Side-chain swaps in a nanobody designed against an NFACT domain

The target is a bacterial NFACT RNA-binding domain-containing protein: MMPEVFEYVLPGDWIVLAGKTDADNDRLSLKIAKSDDWWFHVRGMPGSHVILRAKKGVEPDRETLKRAAAIAAYHSKARNGGVVAVSCTQARYVSKPPGAKPGTVSIRKEIVLKVHPGIEER

The starting binder is a nanobody, numbered sequentially along its chain: QVQLVETGGGLVQPGGSLKLSCAASGSTSSISTMGWYRQAPGKQRELVATMSVTGLIVSEDSVKGRFTISRDNAKNTVYLQMNSLKPEDTAVYYCNAEDGDDPELEYWGQGTQVTVSS

Predicted structure:
């Protein structure tokens, strides 16, 4: 079952997917994302789960990671705010605690990126 | 201003359990993420686990499966259930709360000692 997502293409042909509902977020993060994909979510508030698709043999640079984080901030309660802290990790470190509500996950190996919300494709 | 008070620390044998509590008081309406950090003698303070108001958990690898974070938003209280304790879990455990409106503002408790030894 495919989740409903927003899809973005960043410079370098990087694909970003953002979940639309709590159920879409769970499917995206736990079923669709591959182990080396990058995962993003605003810190401490409601927002979409965002996946940056990994490329074989290529690491995203920090600018690419920050652009994906900015999309996560855009798809959050902080959309119209200033600088927002965004959690970042790889999908292998994202898991569903037993009994957790839809859209709620546990993560490890967190990196925090501070970004302005926004979408800068192309 | 927000004050954080930790309780539940103590001395326990290896394999034992403790439950830490941290209650926030004062101007608590903007608190977002709450959680636990620890610092052993001679080491840097490290993350143990945090939980957002919506239930997102961030945790340290070494405690996964043994420690469970939970939270009562109505009481502005965060808990840490620590099971299967090991001597390497010995540390001062600090409660932390982050402000949801100001990303540079956070609060710390004074800490509670957890000692795991025979």
């Amino acid at each position: 079952m495919m989740p409903e997502v927003f899809e973005y293409v960043l410079p370098g042909d990087w694909i970003v997917l953002a979940g639309k509902t709590d159920a879409d977020n769970d499917r995206l993060s736990l079923k669709i994302a591959k182990s080396d994909d990058w995962w993003f979510h605003v810190r401490g508030m409601p927002g979409s789960h965002v996946i940056l698709r990994a490329k074989k043999g290529v690491e995203p640079d920090r600018e690419t990671l920050k652009r994906a984080a900015a999309i996560a901030a855009y798809h959050s309660k902080a959309r119209n705010g200033g600088v927002v802290a965004v959690s970042c990790t790889q999908a292998r470190y994202v898991s569903k605690p037993p009994g957790a509500k839809p859209g709620t996950v546990s993560i490890r190996k967190e990196i925090v990126l501070k970004v302005h919300p926004g979408i800068e494709e192309r | 201003q927000v004050q954080l008070v930790e309780t539940g620390g103590g001395l326990v044998q290896p394999g034992g359990s403790l439950k830490l509590s941290c209650a926030a008081s004062g101007s608590t309406s903007s608190i977002s993420t709450m959680g636990w950090y620890r610092q052993a003698p001679g080491k840097q303070r490290e993350l143990v686990a945090t939980m957002s108001v919506t239930g997102l958990i961030v945790s340290e690898d070494s405690v996964k499966g043994r420690f469970t974070i939970s939270r009562d938003n109505a009481k502005n209280t965060v808990y840490l259930q620590m099971n299967s304790l090991k001597p390497e879990d010995t540390a001062v455990y600090y409660c932390n709360a982050e402000d949801g409106d100001d990303p540079e503002l956070e609060y710390w408790g004074q800490g509670t000692q957890v000692t795991v030894s025979s």

All structures here are modeled, so read every effect on binding as a prediction, not a measurement.

Problem: Does swapping the binder's Ser59 to Tyr in CDR2, along with Glu98 to Tyr in CDR3, hurt predicted binding?

Solution: Yes, it is predicted to hurt. Both swaps bring in a large aromatic ring, and the second removes a negative charge. Neither the start nor the variant settles into a reliable position on the target, so contacts cannot explain the loss.

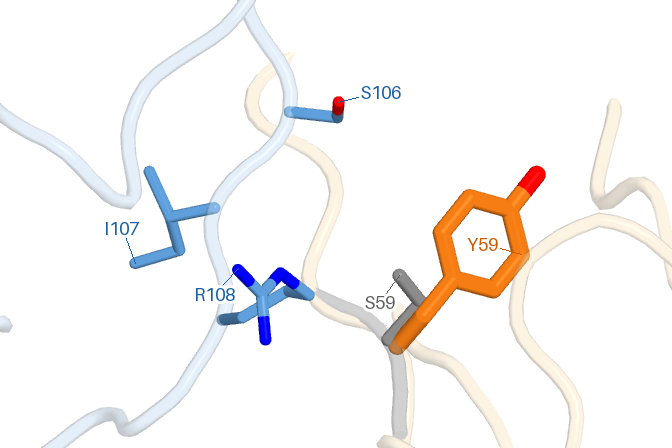
Ser59 to Tyr near target Ser106, Ile107 and Arg108, with the old side chain gray, the new one orange and the target's residues blue. Dashes in these pictures mark polar contacts in a single prediction; the discussion ignores those that don't recur across predictions.

Problem: Is the variant with Thr33 to Phe, in CDR1, predicted to bind more strongly?

Solution: No, it appears to bind more weakly. A bulky ring replaces a small, branched, polar side chain, but the binder's placement stays uncertain and offers no explanation.

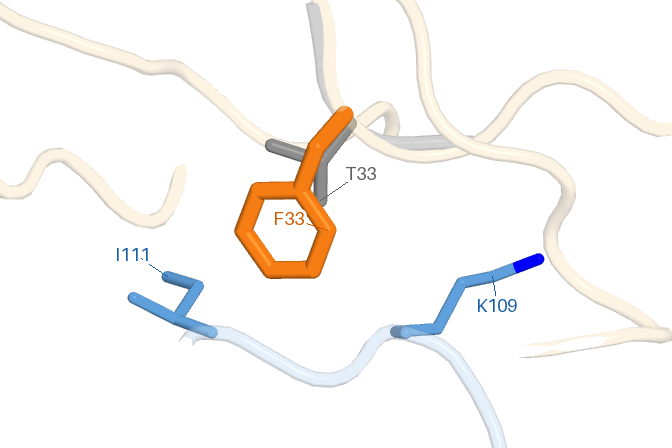
Thr33 to Phe near target Lys109 and Ile111, with the old binder laid onto the new pose.

Problem: With Ile57 to Val and Val58 to Ala, both in CDR2, is modeled binding tightened or loosened?

Solution: Loosened, by the look of it. Both swaps trim hydrophobic side chains, leaving less surface to bury. Without a dependable model of the complex, we cannot say whether that is the cause.

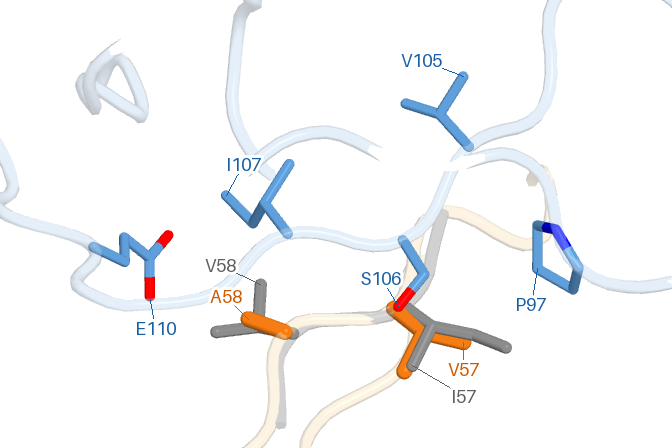
Ile57 to Val and Val58 to Ala near target Pro97, Val105, Ser106, Ile107 and Glu110.

Problem: Would Val58 to Ile alone hurt the binder's grip?

Solution: Yes, it is expected to weaken it. The swap keeps the branching and adds just one carbon, yet the variant fares worse and still has no trustworthy docking.

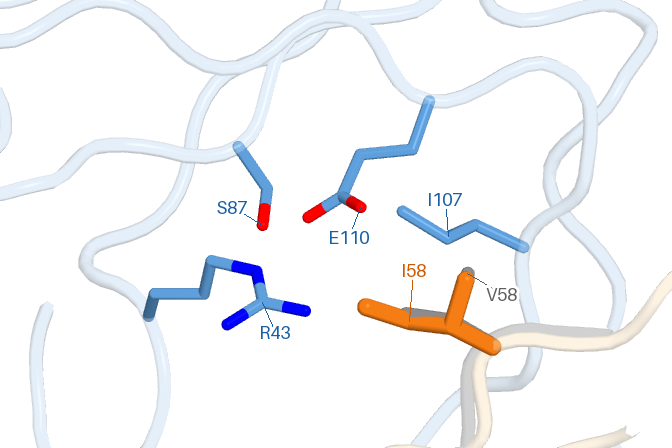
Val58 to Ile near target Arg43, Ser87, Ile107 and Glu110.

Problem: How should a variant with Gly55 to His and Val58 to Arg rank in predicted binding against the best design so far?

Solution: Below it. CDR2 loses a flexible glycine and gains a long, positive side chain. The binding arrangement remains unresolved, and neither swap can be blamed alone.

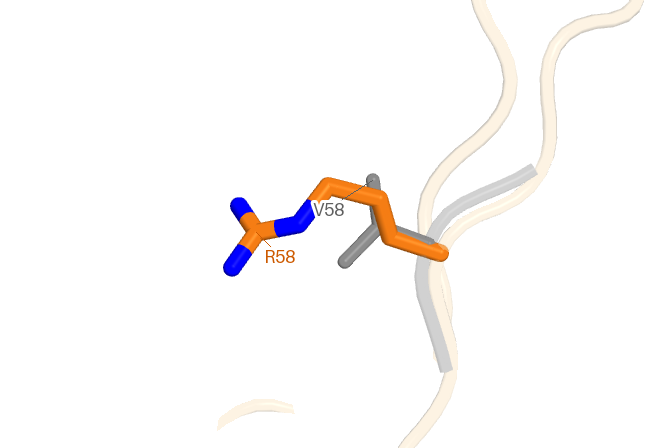
Val58 to Arg, with the old binder laid onto the new pose and no target residue close enough to draw.

Problem: Does Ser59 to Thr hurt predicted binding?

Solution: Yes, the model has it binding less well. Threonine keeps the hydroxyl and adds a methyl group, but there are no reliable contacts to interpret. The starting sequence remains the best design so far.

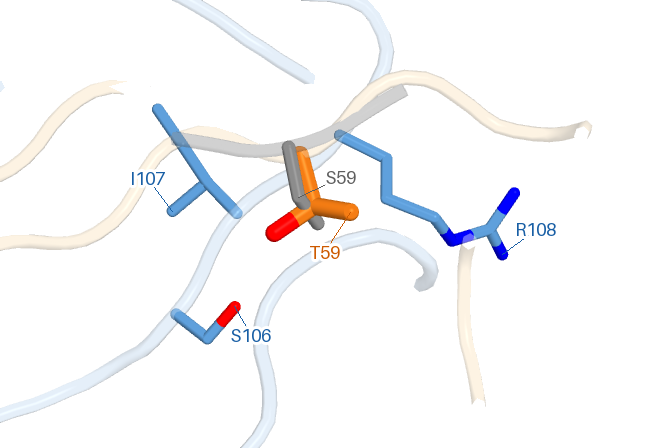
Ser59 to Thr near target Ser106, Ile107 and Arg108.

Problem: Is the variant with Thr54 to Asp and Leu56 to Phe, both in CDR2, predicted to bind more strongly?

Solution: Yes, it appears to, and both swaps are carried forward. The binder now takes up a well-defined position. Its Phe56 rests against the target's Trp39, His41, Thr104 and Val105, while Asp54 only brushes the target's Met45, Pro46 and Thr104. A flat ring suits that patch of aromatic and branched side chains, so Phe56 is the likelier contributor, though this trial cannot separate the two.

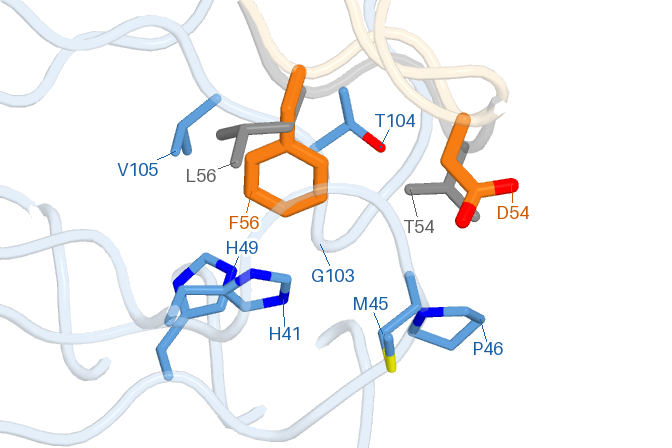
Leu56 to Phe and Thr54 to Asp near target His41, Met45, Pro46, Thr104 and Val105.

Problem: With Glu98 to Asp in CDR3, is modeled binding tightened or loosened?

Solution: Loosened, and by a wide margin. In the best design so far, Glu98 forms a salt bridge with the target's Arg43. With aspartate, the binder can no longer be placed reliably. The charge is the same but the side chain is one carbon shorter, which suggests that this bridge needs glutamate's reach.

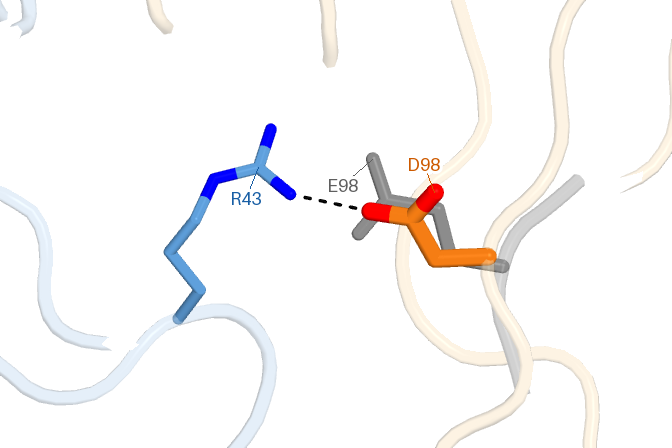
Glu98 to Asp near target Arg43.

Problem: Would Phe56 to Ser in CDR2, together with Gly100 to Tyr in CDR3, hurt the binder's grip?

Solution: Yes, it is predicted to weaken it greatly. The defined docking disappears. Serine is too small and polar to replace the ring that lies against the target's Trp39, His41, Thr104 and Val105. Meanwhile Gly100, which only grazes the target's Met45, becomes a bulky residue that could crowd the interface or reshape the loop. Either swap might be responsible.

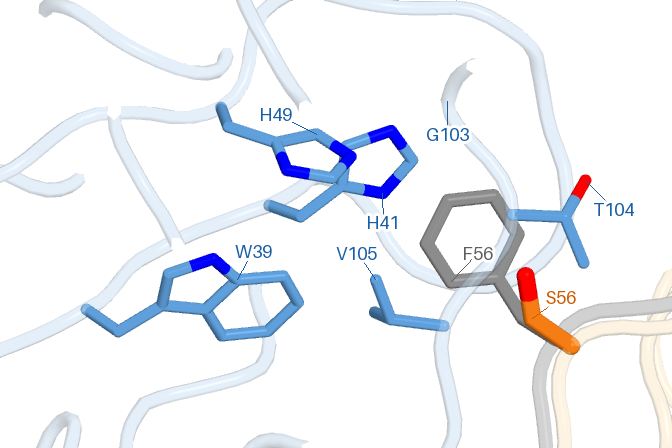
Phe56 to Ser near target Trp39, His41, Thr104 and Val105.

Problem: How should a variant with Thr33 to Leu in CDR1 and Pro103 to Gly in CDR3 rank in predicted binding?

Solution: Far below the best design so far. Before the swaps, Thr33 makes light contact with the target's Arg43 and Gly44, and the binder's Pro103 skims the target's Val83, Ala85 and Lys114. Afterward, the placement is uncertain. Such faint contacts hardly explain so large a loss. Perhaps glycine frees a loop that proline holds in shape, or leucine fits poorly.

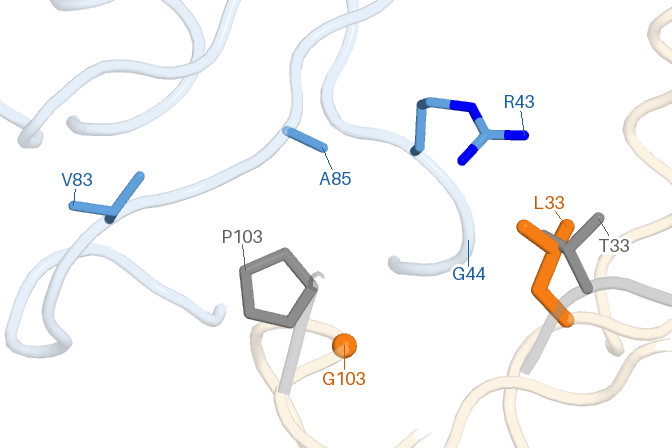
Pro103 to Gly and Thr33 to Leu near target Arg43, Gly44, Val83 and Ala85.

Problem: Does Thr33 to Ile hurt predicted binding?

Solution: No, it is predicted to help, and the swap is kept. Where threonine just reaches the target's Arg43 and Gly44, isoleucine sits snugly against them. It branches at the first side-chain carbon, as threonine does, but offers more nonpolar surface, which plausibly suits arginine's hydrocarbon stem and the exposed backbone at glycine. Leucine and phenylalanine lack that branching, although one was tried with another swap and the other in a binder with no settled position.

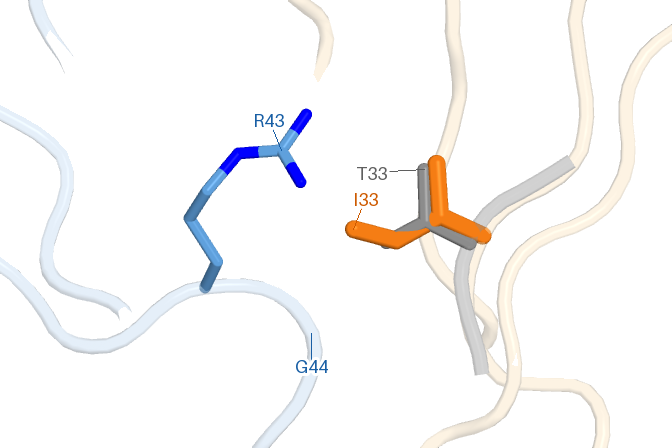
Thr33 to Ile near target Arg43 and Gly44.

Problem: Is the variant with Asp54 to Leu in CDR2, plus Glu104 to Asp and Glu106 to Gln in CDR3, predicted to bind more strongly?

Solution: Yes, it appears to, and all three swaps join the best design so far. Leu54 keeps the backbone hydrogen bond that Asp54 makes to the target's Thr104, and it also nestles against the target's Met45 and Pro46. These nonpolar neighbors should suit leucine better than a charged group. The binder's Asp104 preserves Glu104's salt bridge to the target's Lys114, and binder position 106 has no lasting contact before or after. The new packing is the most visible change, but its share of the gain is untested.

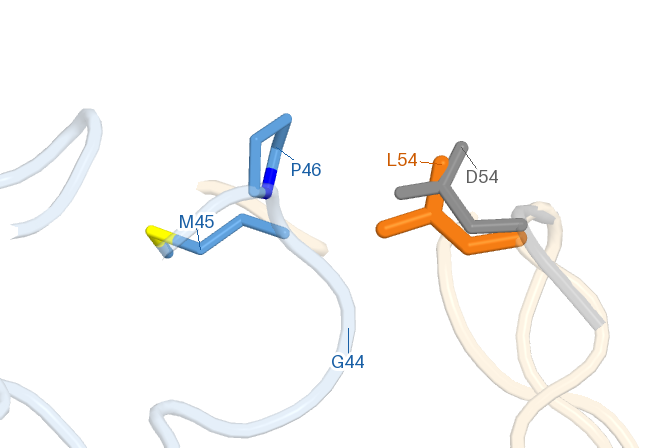
Asp54 to Leu near target Gly44, Met45 and Pro46.

Problem: With Ser52 to Thr, Leu54 to Phe and Phe56 to Leu, all in CDR2, is modeled binding tightened or loosened?

Solution: Loosened, it seems. Thr52 only grazes the target's Gly44, as serine does. Phe54 retains the contacts of Leu54 and extends to the target's His41 and Gly44, and the binder's Ser32 gains a hydrogen bond to the Gly44 backbone. Leu56, however, keeps His41 while losing the target's Trp39, Thr104 and Val105. A reasonable inference is that a ring at 54 cannot make up for the one removed at 56.

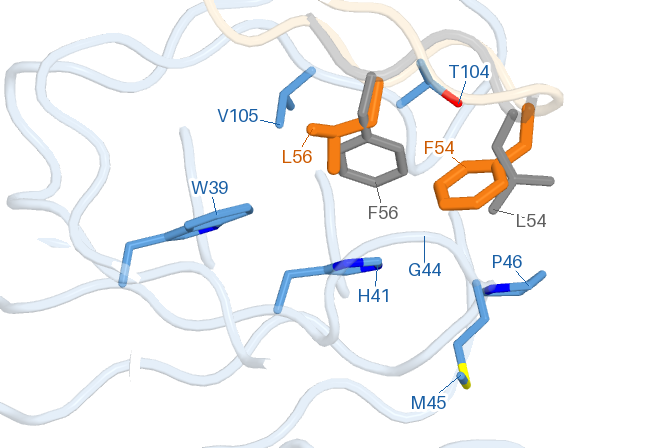
Leu54 to Phe and Phe56 to Leu near target Trp39, His41, Gly44, Met45, Pro46, Thr104 and Val105.

Problem: Would Ser32 to Asn, in CDR1, hurt the binder's grip?

Solution: Yes, the predicted grip weakens. Both residues lie against the target's Gly44, and asparagine adds a hydrogen bond to its backbone, so the contacts do not explain the loss. One possibility is that the new bond fails to repay the cost of stripping water from the amide.

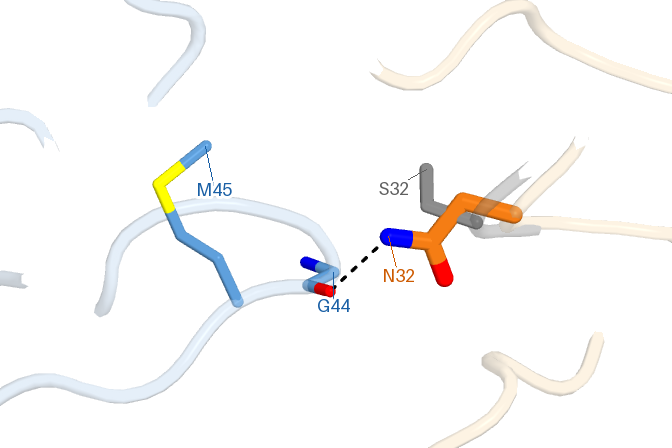
Ser32 to Asn near target Gly44 and Met45.

Problem: How should the variant with Val58 to Phe, in CDR2, rank in predicted binding?

Solution: Far below the best design so far. Val58 fits against the target's Ile107 and Glu110, whereas phenylalanine leaves the binder without a credible position. The flanking Ile57 and Ser59 pair their backbones with the target's, so a large ring between them may pry the chains apart. The earlier variants with Ala, Ile or Arg here also fare worse, which fits a preference for valine, though they lack reliable docking and only Ile is tried alone.

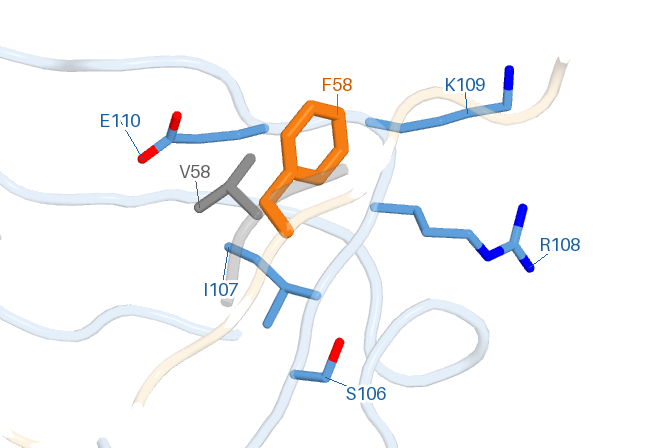
Val58 to Phe near target Ser106, Ile107, Arg108, Lys109 and Glu110, with the variant laid onto the earlier design's pose.

Problem: Does Phe56 to Ile hurt predicted binding?

Solution: Yes, the predicted loss is large. Isoleucine still meets the target's His41 and Thor104 but gives up Trp39 and Val105. This lone swap shows that being hydrophobic is not enough here. Together with the leucine and serine variants, it suggests that the patch needs the breadth of an aromatic ring.

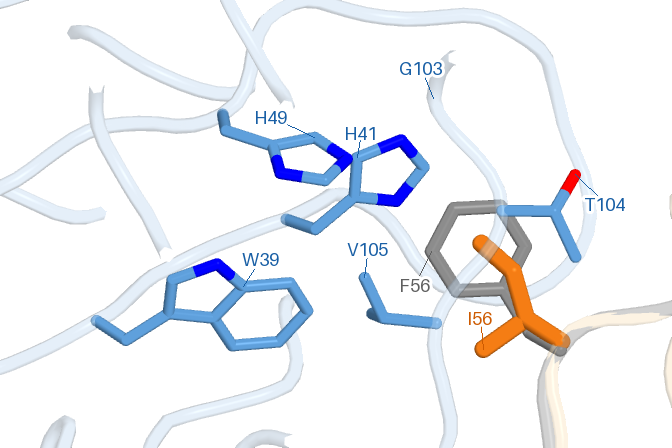
Phe56 to Ile near target Trp39, His41, Thr104 and Val105.

The best design overall carries Thr33 to Ile, Thr54 to Leu (by way of Asp), Leu56 to Phe, Glu104 to Asp and Glu106 to Gln. It has a confidently modeled interface and is predicted to bind far better than the start: QVQLVETGGGLVQPGGSLKLSCAASGSTSSISIMGWYRQAPGKQRELVATMSVLGFIVSEDSVKGRFTISRDNAKNTVYLQMNSLKPEDTAVYYCNAEDGDDPDLQYWGQGTQVTVSS

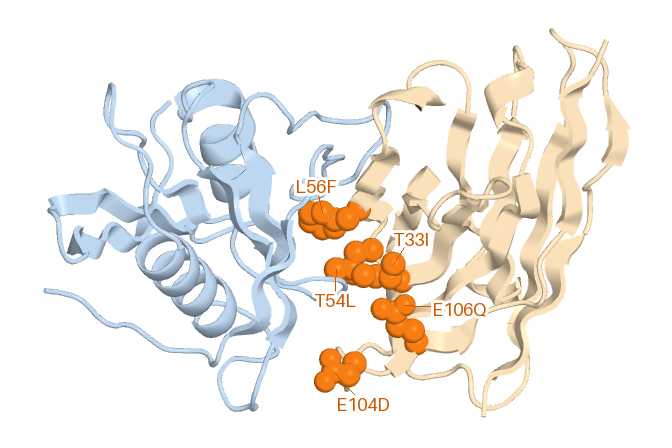
The whole final complex, with the target pale blue, the binder pale orange and the side chains that differ from the start as orange spheres.

What does this target want from a binder? The predictions favor an interface centered on CDR2, with an aromatic Phe56 covering the target's Trp39, His41, Thr104 and Val105, and a nonpolar Leu54 against its Met45 and Pro46. The binder's Ile57 and Ser59 make backbone hydrogen bonds along the target's stretch from Val105 to Ile107, with a compact Val58 between them. In CDR1, a small Ser32 against the target's Gly44 and a branched Ile33 against its Arg43 and Gly44 are favored.

Acidic binder residues answer the target's positive charges. Glu98 pairs with Arg43 and seems to need its full length, while either Glu or Asp at 104 reaches Lys114. The framework's Asp61 bridges to the target's Arg108 and Lys109, although the binder's Lys64 puts a like charge near Arg108, and neither binder residue is tested by a swap.

The predictions argue against removing the ring at binder position 56, enlarging 58 or shortening 98, and against assuming that an extra hydrogen bond, as at 32, makes a better design.